# Reshaping a minibinder against a RES domain protein

A tryptophan on a strand of the target offers its backbone for pairing with a strand of the binder. Beside it lies a hydrophobic surface rich in leucine and proline. The target is a RES domain-containing protein from Acidobacteriota, and the binder is a 70-residue miniprotein.

Target sequence: MKASQAAIATLPRRAESRTWFRAIQTRHLGTALAVAHTNTVTSRFSGATPNQPGHQILYLAENPMVALLEVQALLGQPTTPGGLVPQPRASWTVLNASVNLQQLVDLTDLAAQAALETSAQELTGDWVGYRLRGPHTTVSQPTGLAPTHELGHELYQAPDLEGFRTLSAKAPYHEALVVFPQKLQPGAVSWFNPLRQRTETLPE

Starting binder: QSGWILIFRLIPASEPPDENTVPLDDDYKVRFLLIGNDLSPEERAALAELKAFITERTRARLAAAERARR

The two are predicted to dock like this:
């Protein structure tokens, strides 16, 4: 991967205006678009930790089924003690969000992947294993950061970029949207909360 | 502006039936709660497909668990 400001500057920027989806456990519904804590939580495109905070990040899915696959389904693995035992109080919520971005790059585009010297496999691959690597590994590439962490940092630093489209790791041939909450224009992401009968937005 | 949420939960089959539940096996059913206003025909069709996806995925998980207990 060659995630540089020069390479990113070659990528076409597009508007994005459509519905995207998020799945959460229902107990978290009051915080469905809460992103303040995400600058200290490691994810695929953010290497942030409590000791080394980063940028805020929000993940959305192409459709509701992809959103559910990304959160690993209603039931756990068959051999997991809590996975197949009935959990009557456990419930999931799928919601739709209105997305209106002016500045998006599309990493599902093969030309964009070529410009970044990356691939679908690298964009969707295991990123957790890189976090476990430290200065004590015998591998010549021992960092705490996956290639997608470096890419996410550089994309965040790119001027005016509100987010990017990428491939879903959990749903082959489907898409995810990665949003930078701190870089959004007003009204860029919203959802109508039918329980409260009001629109909630990012930015707030 | 149209908005919806779909809530779903696995519940015991012994709970009273209603129009918002779908049987899964002898032990379990899934309950759906759709909250939303002014859904388009396209949204209604997509939600029906989503409910079917959830139902079938949950049935498959329960069946796999039954086989693993043998």
């Amino acid at each position: 991967m060659k995630a540089s400001q020069a390479a990113i500057a070659t990528l076409p920027r597009r508007a994005e205006s459509r519905t995207w989806f998020r799945a959460i456990q229902t107990r978290h519904l009051g915080t469905a678009l809460a992103v303040a804590h995400t600058n200290t939580v490691t994810s695929r495109f953010s290497g942030a930790t409590p000791n080394q905070p980063g940028h805020q990040i929000l993940y959305l899915a192409e459709n509701p089924m992809v959103a559910l696959l990304e959160v690993q389904a209603l039931l756990g693995q068959p051999t997991t003690p809590g996975g197949l035992v009935p959990q009557p109080r456990a419930s999931w919520t799928v919601l739709n969000a209105s997305v209106n971005l002016q500045q998006l790059v599309d990493l599902t585009d093969l030309a964009a992947q070529a410009a970044l010297e990356t691939s679908a496999q690298e964009l969707t691959g295991d990123w957790v294993g890189y976090r476990l690597r430290g200065p004590h590994t015998t591998v010549s590439q021992p960092t705490g950061l996956a290639p997608t962490h470096e890419l996410g940092h550089e994309l965040y630093q790119a001027p005016d970029l509100e987010g990017f489209r990428t491939l879903s790791a959990k749903a082959p041939y489907h898409e995810a949207l990665v949003v930078f909450p701190q870089k959004l224009q007003p009204g860029a992401v919203s959802w109508f909360n039918p329980l409260r009968q009001r629109t909630e937005t990012l930015p707030e | 502006q149209s908005g919806w949420i779909l809530i779903f939960r696995l519940i015991p089959a012994s709970e009273p039936p209603d129009e918002n539940t779908v049987p899964l096996d002898d032990d379990y059913k899934v309950r759906f709660l759709l909250i939303g206003n002014d859904l388009s025909p396209e949204e209604r069709a997509a939600l029906a497909e989503l409910k079917a996806f959830i139902t079938e995925r949950t049935r498959a998980r329960l069946a796999a668990a039954e086989r693993a207990r043998r």

Every structure and binding effect described here is predicted by computation, not measured.

The binder's first strand pairs with that tryptophan, Trp92, and with target Val94, while its helix covers target Pro64, Met65, Leu68, Leu69 and Leu74. Each candidate is made from the best binder so far, the incumbent, and compared with it. All changes are to the binder.

## 1. Ile7 to Val and Phe8 to Leu

On the first strand, Ile7 touches target Thr26 and Thr93, and Phe8 rests against target Leu68, Leu74 and Trp92. The calculation disfavors this candidate, and the incumbent stays.

Val7 only grazes its neighbors. Leu8 keeps the backbone pairing but loses the packing against target Leu74 and Trp92. The smaller side chains probably leave the interface underfilled.

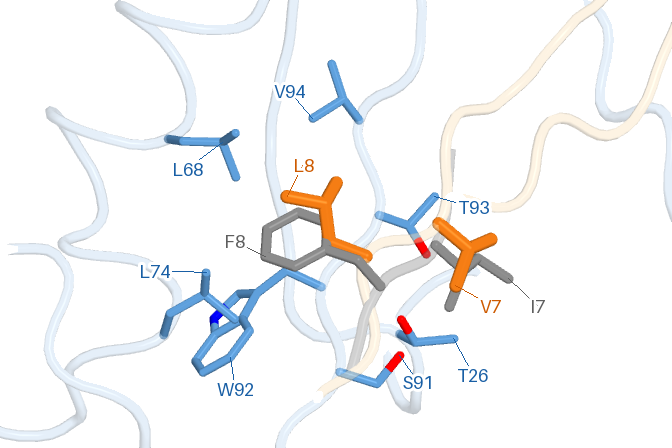
Ile7 to Val and Phe8 to Leu near target Thr26, Leu68, Leu74 and Trp92, with old side chains gray, new ones orange and target residues blue. Here and below, any dashes link polar atoms that lie close in one sampled model; the text counts only contacts that most of the models share.

## 2. Ile54 to Gln and Arg61 to Gln

These helix residues meet target leucines, Ile54 at Leu68 and Arg61 at Leu75. Predicted affinity decreases sharply, so both changes are dropped.

Each glutamine scarcely reaches its leucine, and binder Thr58 loses target Leu74. A polar amide is plausibly a poor substitute for isoleucine on this oily surface, though neither change is tested alone.

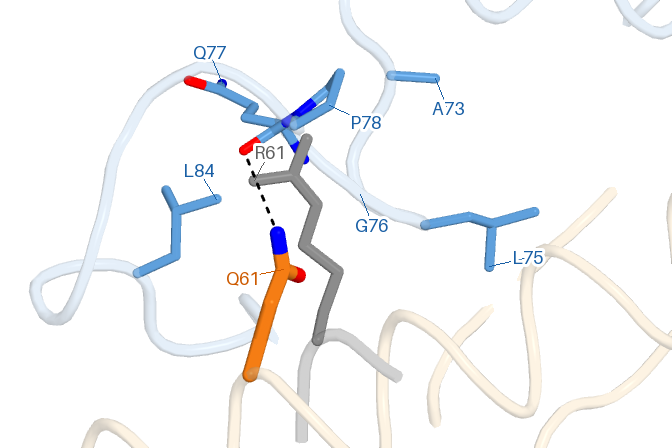
Arg61 to Gln near target Leu75, Gly76 and Leu84.

## 3. Ile7 to Thr and Leu10 to Ile

Ile7 lies against target Thr26 and Thr93, and farther along the strand Leu10 meets target Pro86. The pair is favored by the calculation and becomes part of the incumbent.

Thr7 still touches target Thr26 and now hydrogen-bonds to Thr93, while Ile10 keeps the proline contact. Threonine is branched like isoleucine but carries a hydroxyl, which may better suit these polar neighbors. Either change could account for the gain.

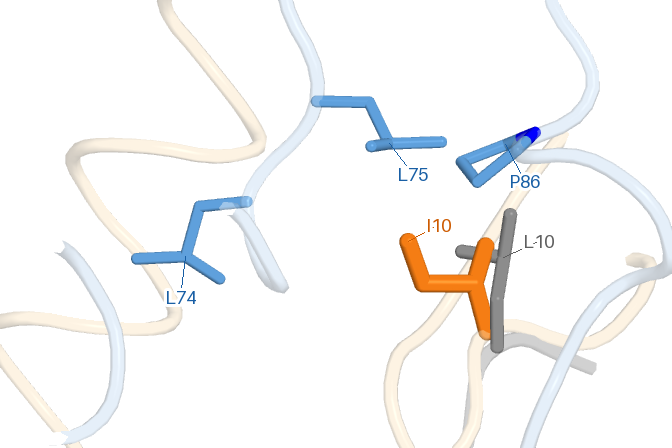
Leu10 to Ile beside target Pro86, Leu74 and Leu75.

## 4. Thr7 to Asp and Glu49 to Leu

Thr7 holds the new hydrogen bond to target Thr93, whereas Glu49, on the helix, only brushes target Met65. This candidate is strongly disfavored by the calculation and is discarded.

No reliable binding arrangement emerges, so there are no contacts to read. Aspartate is a poor strand former and costly to bury, which might upset the pairing, but Leu49 may share the blame.

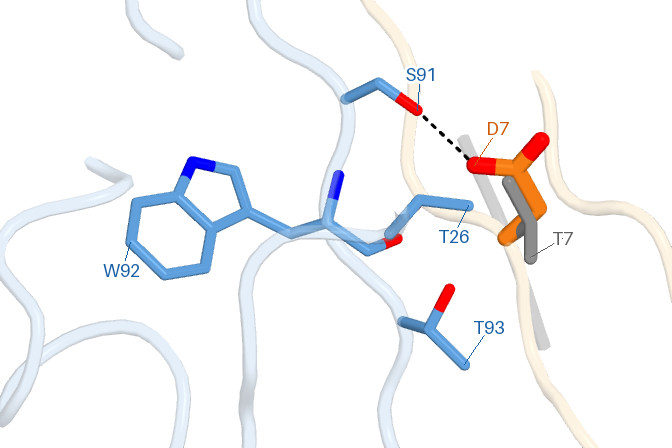
Thr7 to Asp with target Thr26, Ser91, Trp92 and Thr93.

## 5. Arg9 to Glu and Arg61 to Lys

Arg9, on the first strand, touches target Ser91. Arg61 lies along target Leu74, Leu75 and Gly76, hydrogen-bonding to the Leu75 backbone. Predicted affinity is essentially unchanged, and the incumbent stands.

Glu9 forms a salt bridge with target Arg89, while Lys61 keeps only its packing against Leu75. Gain and loss may cancel, or both may matter little.

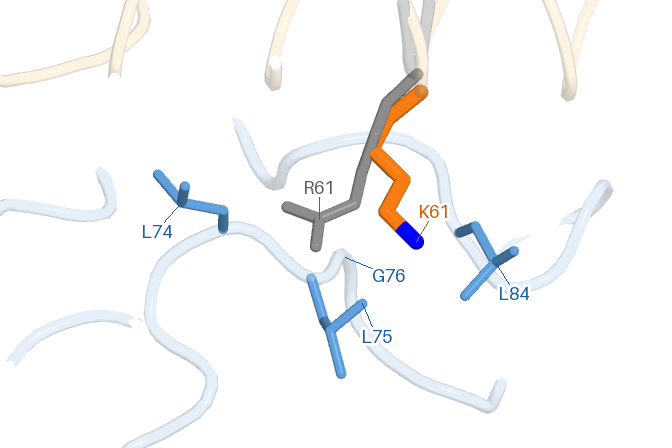
Arg61 to Lys near target Leu74, Leu75 and Gly76.

## 6. Glu49 to Asp and Ala65 to Ser

On the helix, Glu49 skims target Met65 and Ala65 meets target Leu84. The calculation shows no clear preference, so neither change is kept.

Ser65 adds a hydrogen bond to the backbone of target Leu84, and Asp49 stays marginal. A bond at the interface edge may simply replace one made with water.

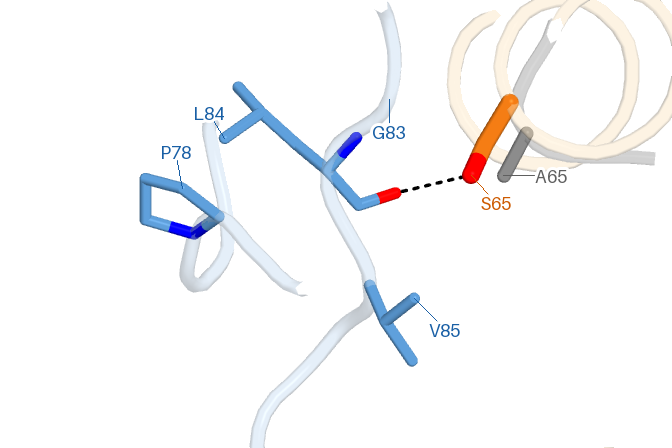
Ala65 to Ser beside target Gly83, Leu84 and Val85.

## 7. Leu6 to Lys and Phe8 to Tyr

Leu6 pairs through its backbone with target Val94, and Phe8 sits among target Leu68, Leu74 and Trp92. A large decrease in predicted affinity leaves the incumbent in place.

The complex cannot be modelled with confidence. Both changes bring polar groups, a charge and a hydroxyl, into a largely nonpolar region, and either could disturb it.

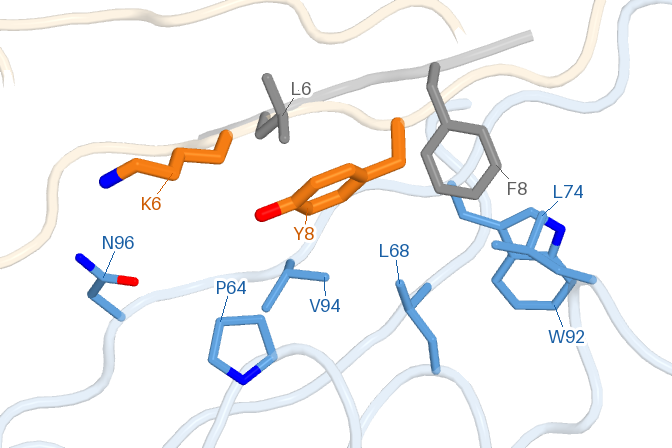
Leu6 to Lys and Phe8 to Tyr with target Leu68, Leu74, Trp92 and Val94.

## 8. Ile35 to Val

Ile35, on the third strand, contacts target Pro194. Predicted affinity holds about level, and isoleucine is retained.

Valine reaches the same proline, which suggests that the extra methyl group contributes little.

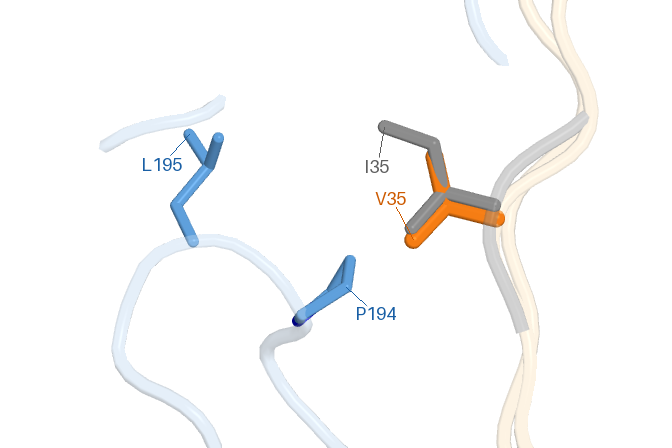
Ile35 to Val beside target Pro194 and Leu195.

## 9. Leu6 to His and Tyr28 to Arg

Leu6 makes its backbone bond to target Val94, while Tyr28, on the third strand, has no consistent target partner in the incumbent. The calculation heavily disfavors the pair, which is set aside.

His6 preserves the backbone bond and Arg28 finds no lasting partner, so the contacts do not explain the size of the loss. One possibility is that the original residues support the binder's own fold.

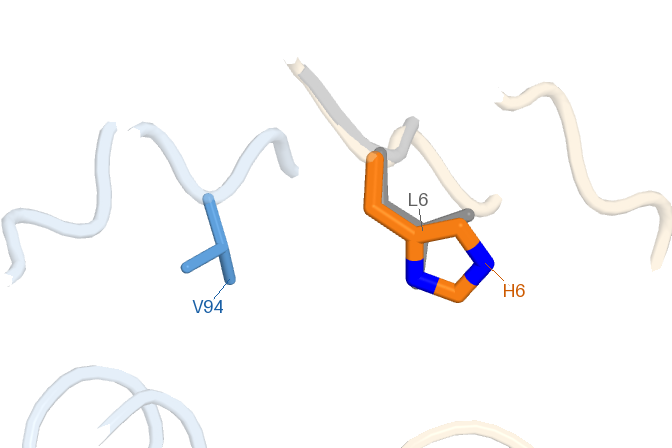
Leu6 to His opposite target Val94.

## 10. Leu6 to Lys and Ile10 to Trp

Along the first strand, Leu6 pairs with target Val94 and Ile10 leans on target Pro86. Predicted affinity decreases steeply, and neither change survives.

The binder's placement is too uncertain to interpret. Tryptophan may be too bulky here, but every candidate with a polar replacement for Leu6 has fared badly, hinting that this position needs a hydrophobic side chain.

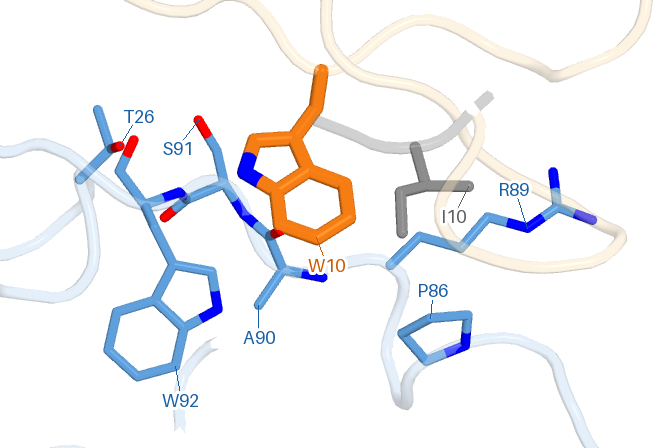
Ile10 to Trp, laid onto the incumbent's pose, near target Pro86, Arg89 and Trp92.

## 11. Tyr28 to Trp and Leu50 to Tyr

Tyr28 lacks a persistent target contact, and Leu50, on the helix, touches target Pro64. The candidate is disfavored by a wide margin in the calculation, so the incumbent remains.

Trp28 reaches target Pro86 and Pro88. Tyr50 meets target Met65, Leu68 and Leu69 and hydrogen-bonds to the Ala73 backbone. However, the binder shifts: its Thr7 loses target Thr26, and its Phe53 loses target Met65 and Leu74. The larger rings seem to gain their contacts at the expense of the overall fit.

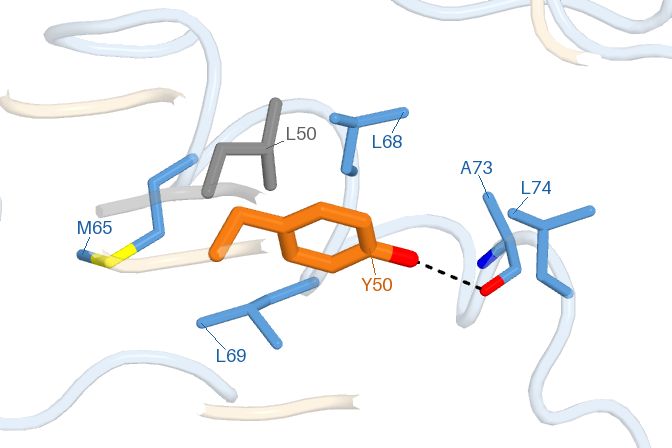
Leu50 to Tyr, with the old binder laid onto the new pose, near target Met65, Leu68, Leu69 and Ala73.

## 12. Arg57 to Trp and Arg61 to Ser

From the helix, Arg57 touches target Leu74, and Arg61 spans target Leu74 to Gly76. Predicted affinity hardly moves, and both arginines stay.

Trp57 contacts target Leu69 as well as Leu74, while Ser61 makes only glancing contact. Unless tryptophan compensates, Arg61 appears dispensable, which points to Ile54 as the likelier source of the loss in candidate 2.

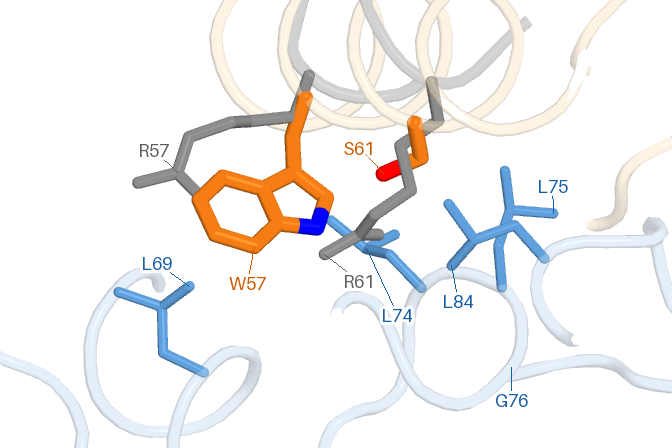
Arg57 to Trp and Arg61 to Ser near target Leu69, Leu74 and Leu75.

## 13. Thr58 to Leu

In the incumbent, helix residue Thr58 only just reaches target Leu74. Predicted affinity increases, making this candidate the incumbent.

Leu58 settles against target Leu74, and binder Ile5 and Leu62 pick up target Trp191 and Pro86, respectively. The gain belongs to this single change, probably because a longer, nonpolar side chain covers the target leucine better.

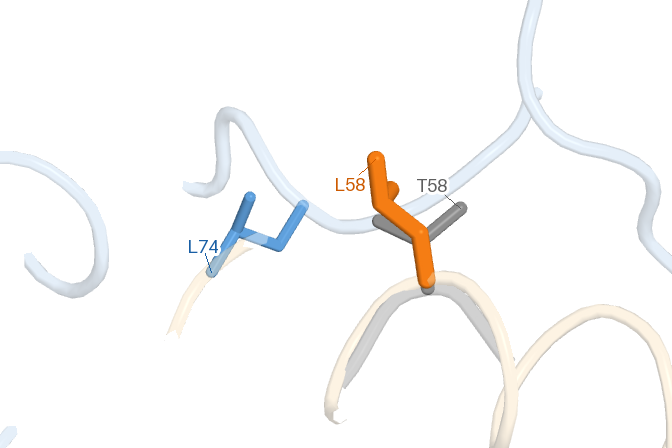
Thr58 to Leu beside target Leu74.

## 14. Asn37 to His and Asp38 to Asn

Asn37, on the third strand, grazes target Phe192, and Asp38, in the following loop, has no regular target contact. The calculation favors this candidate, and both changes are carried forward.

His37 now lies against target Phe192, and binder Trp4 gains target Leu95. Contact between the two rings is a plausible cause. Asn38 remains unengaged, although removing the charge there could also help.

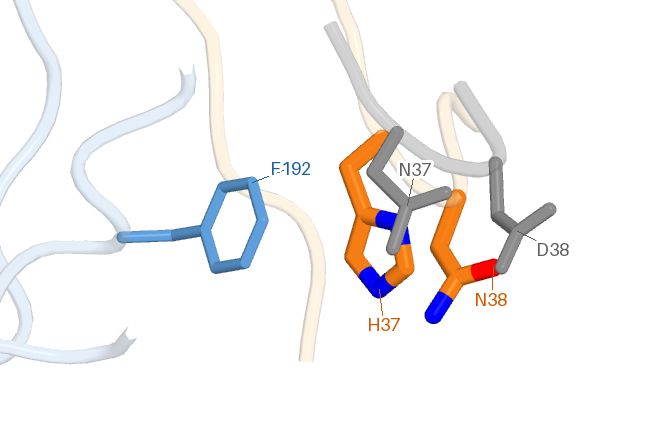
Asn37 to His and Asp38 to Asn near target Phe192.

## 15. Gln1 to Ser and Ser2 to Arg

At the binder's amino terminus, Gln1 brushes target Ser98 and the Ser2 backbone hydrogen-bonds to target Asn96. The calculation rates the candidate about even with the incumbent, which is kept.

Ser1 has no stable partner. Arg2 meets target Phe192 while binder His37 loses it, so one contact apparently substitutes for another.

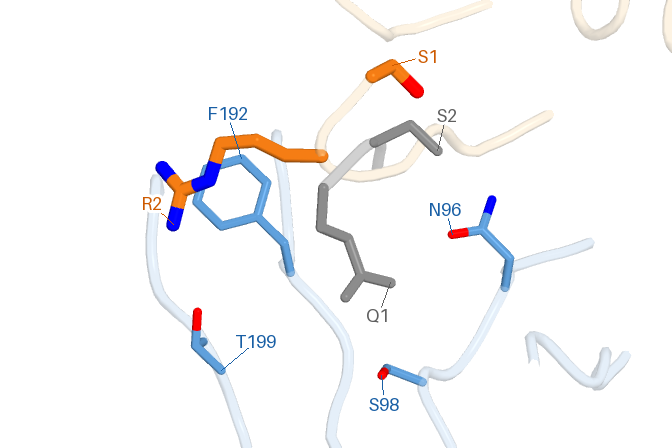
Gln1 to Ser and Ser2 to Arg near target Asn96, Ser98 and Phe192.

## 16. Phe53 to Trp

Phe53, on the helix, covers target Met65, Leu69 and Leu74. Predicted affinity stays much the same, and phenylalanine remains.

Trp53 keeps those partners and adds target Leu68, but binder Ile54 loses target Leu74. The larger ring may merely redistribute the packing.

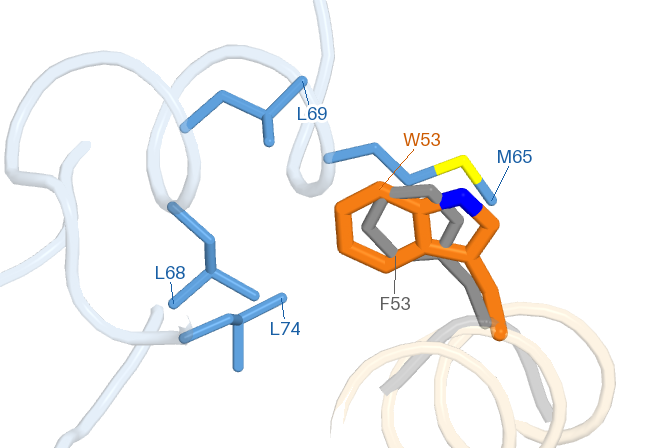
Phe53 to Trp among target Met65, Leu68, Leu69 and Leu74.

## The resulting binder and what the target wants

Candidate 14 is the best overall, and the calculation favors it strongly over the start. It carries Ile7 to Thr, Leu10 to Ile, Asn37 to His, Asp38 to Asn and Thr58 to Leu.

Final binder: QSGWILTFRIIPASEPPDENTVPLDDDYKVRFLLIGHNLSPEERAALAELKAFITERLRARLAAAERARR

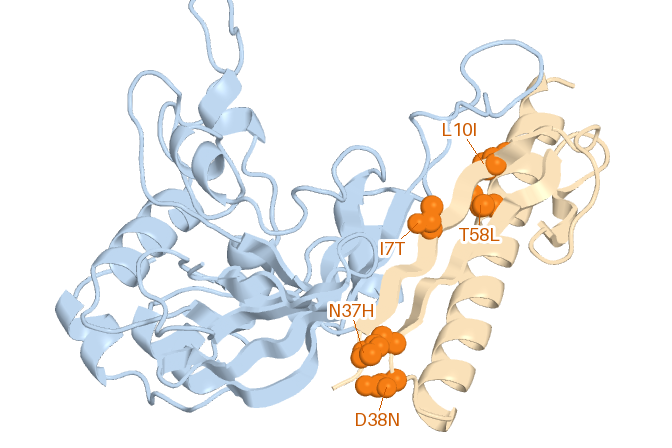
The whole final complex, with the target pale blue, the binder pale orange and side chains that differ from the start as orange spheres.

The predictions favor a binder strand that pairs with target Trp92 and Val94 through Phe8 and Leu6, with hydrophobic Trp4, Ile5 and Ile10 alongside. Threonine suits position 7, facing the target's threonines. On the helix, they favor nonpolar side chains at 50, 53, 54 and 58 over the patch from target Pro64 to Leu74, with the clearest evidence for Leu58. The preferred design also sets His37 against target Phe192, while binder positions 1, 2, 9, 35, 57, 61 and 65 tolerate some variation.

The predictions argue against polar residues at binder positions 6 and 54, aspartate at 7, replacing Phe8, and bulk at 28 and 50 that displaces the binder, though each warning rests on paired changes. Added hydrogen bonds and salt bridges at the rim bring no clear predicted gain, so the better prospect is to preserve the strand pairing and fit the hydrophobic surface closely.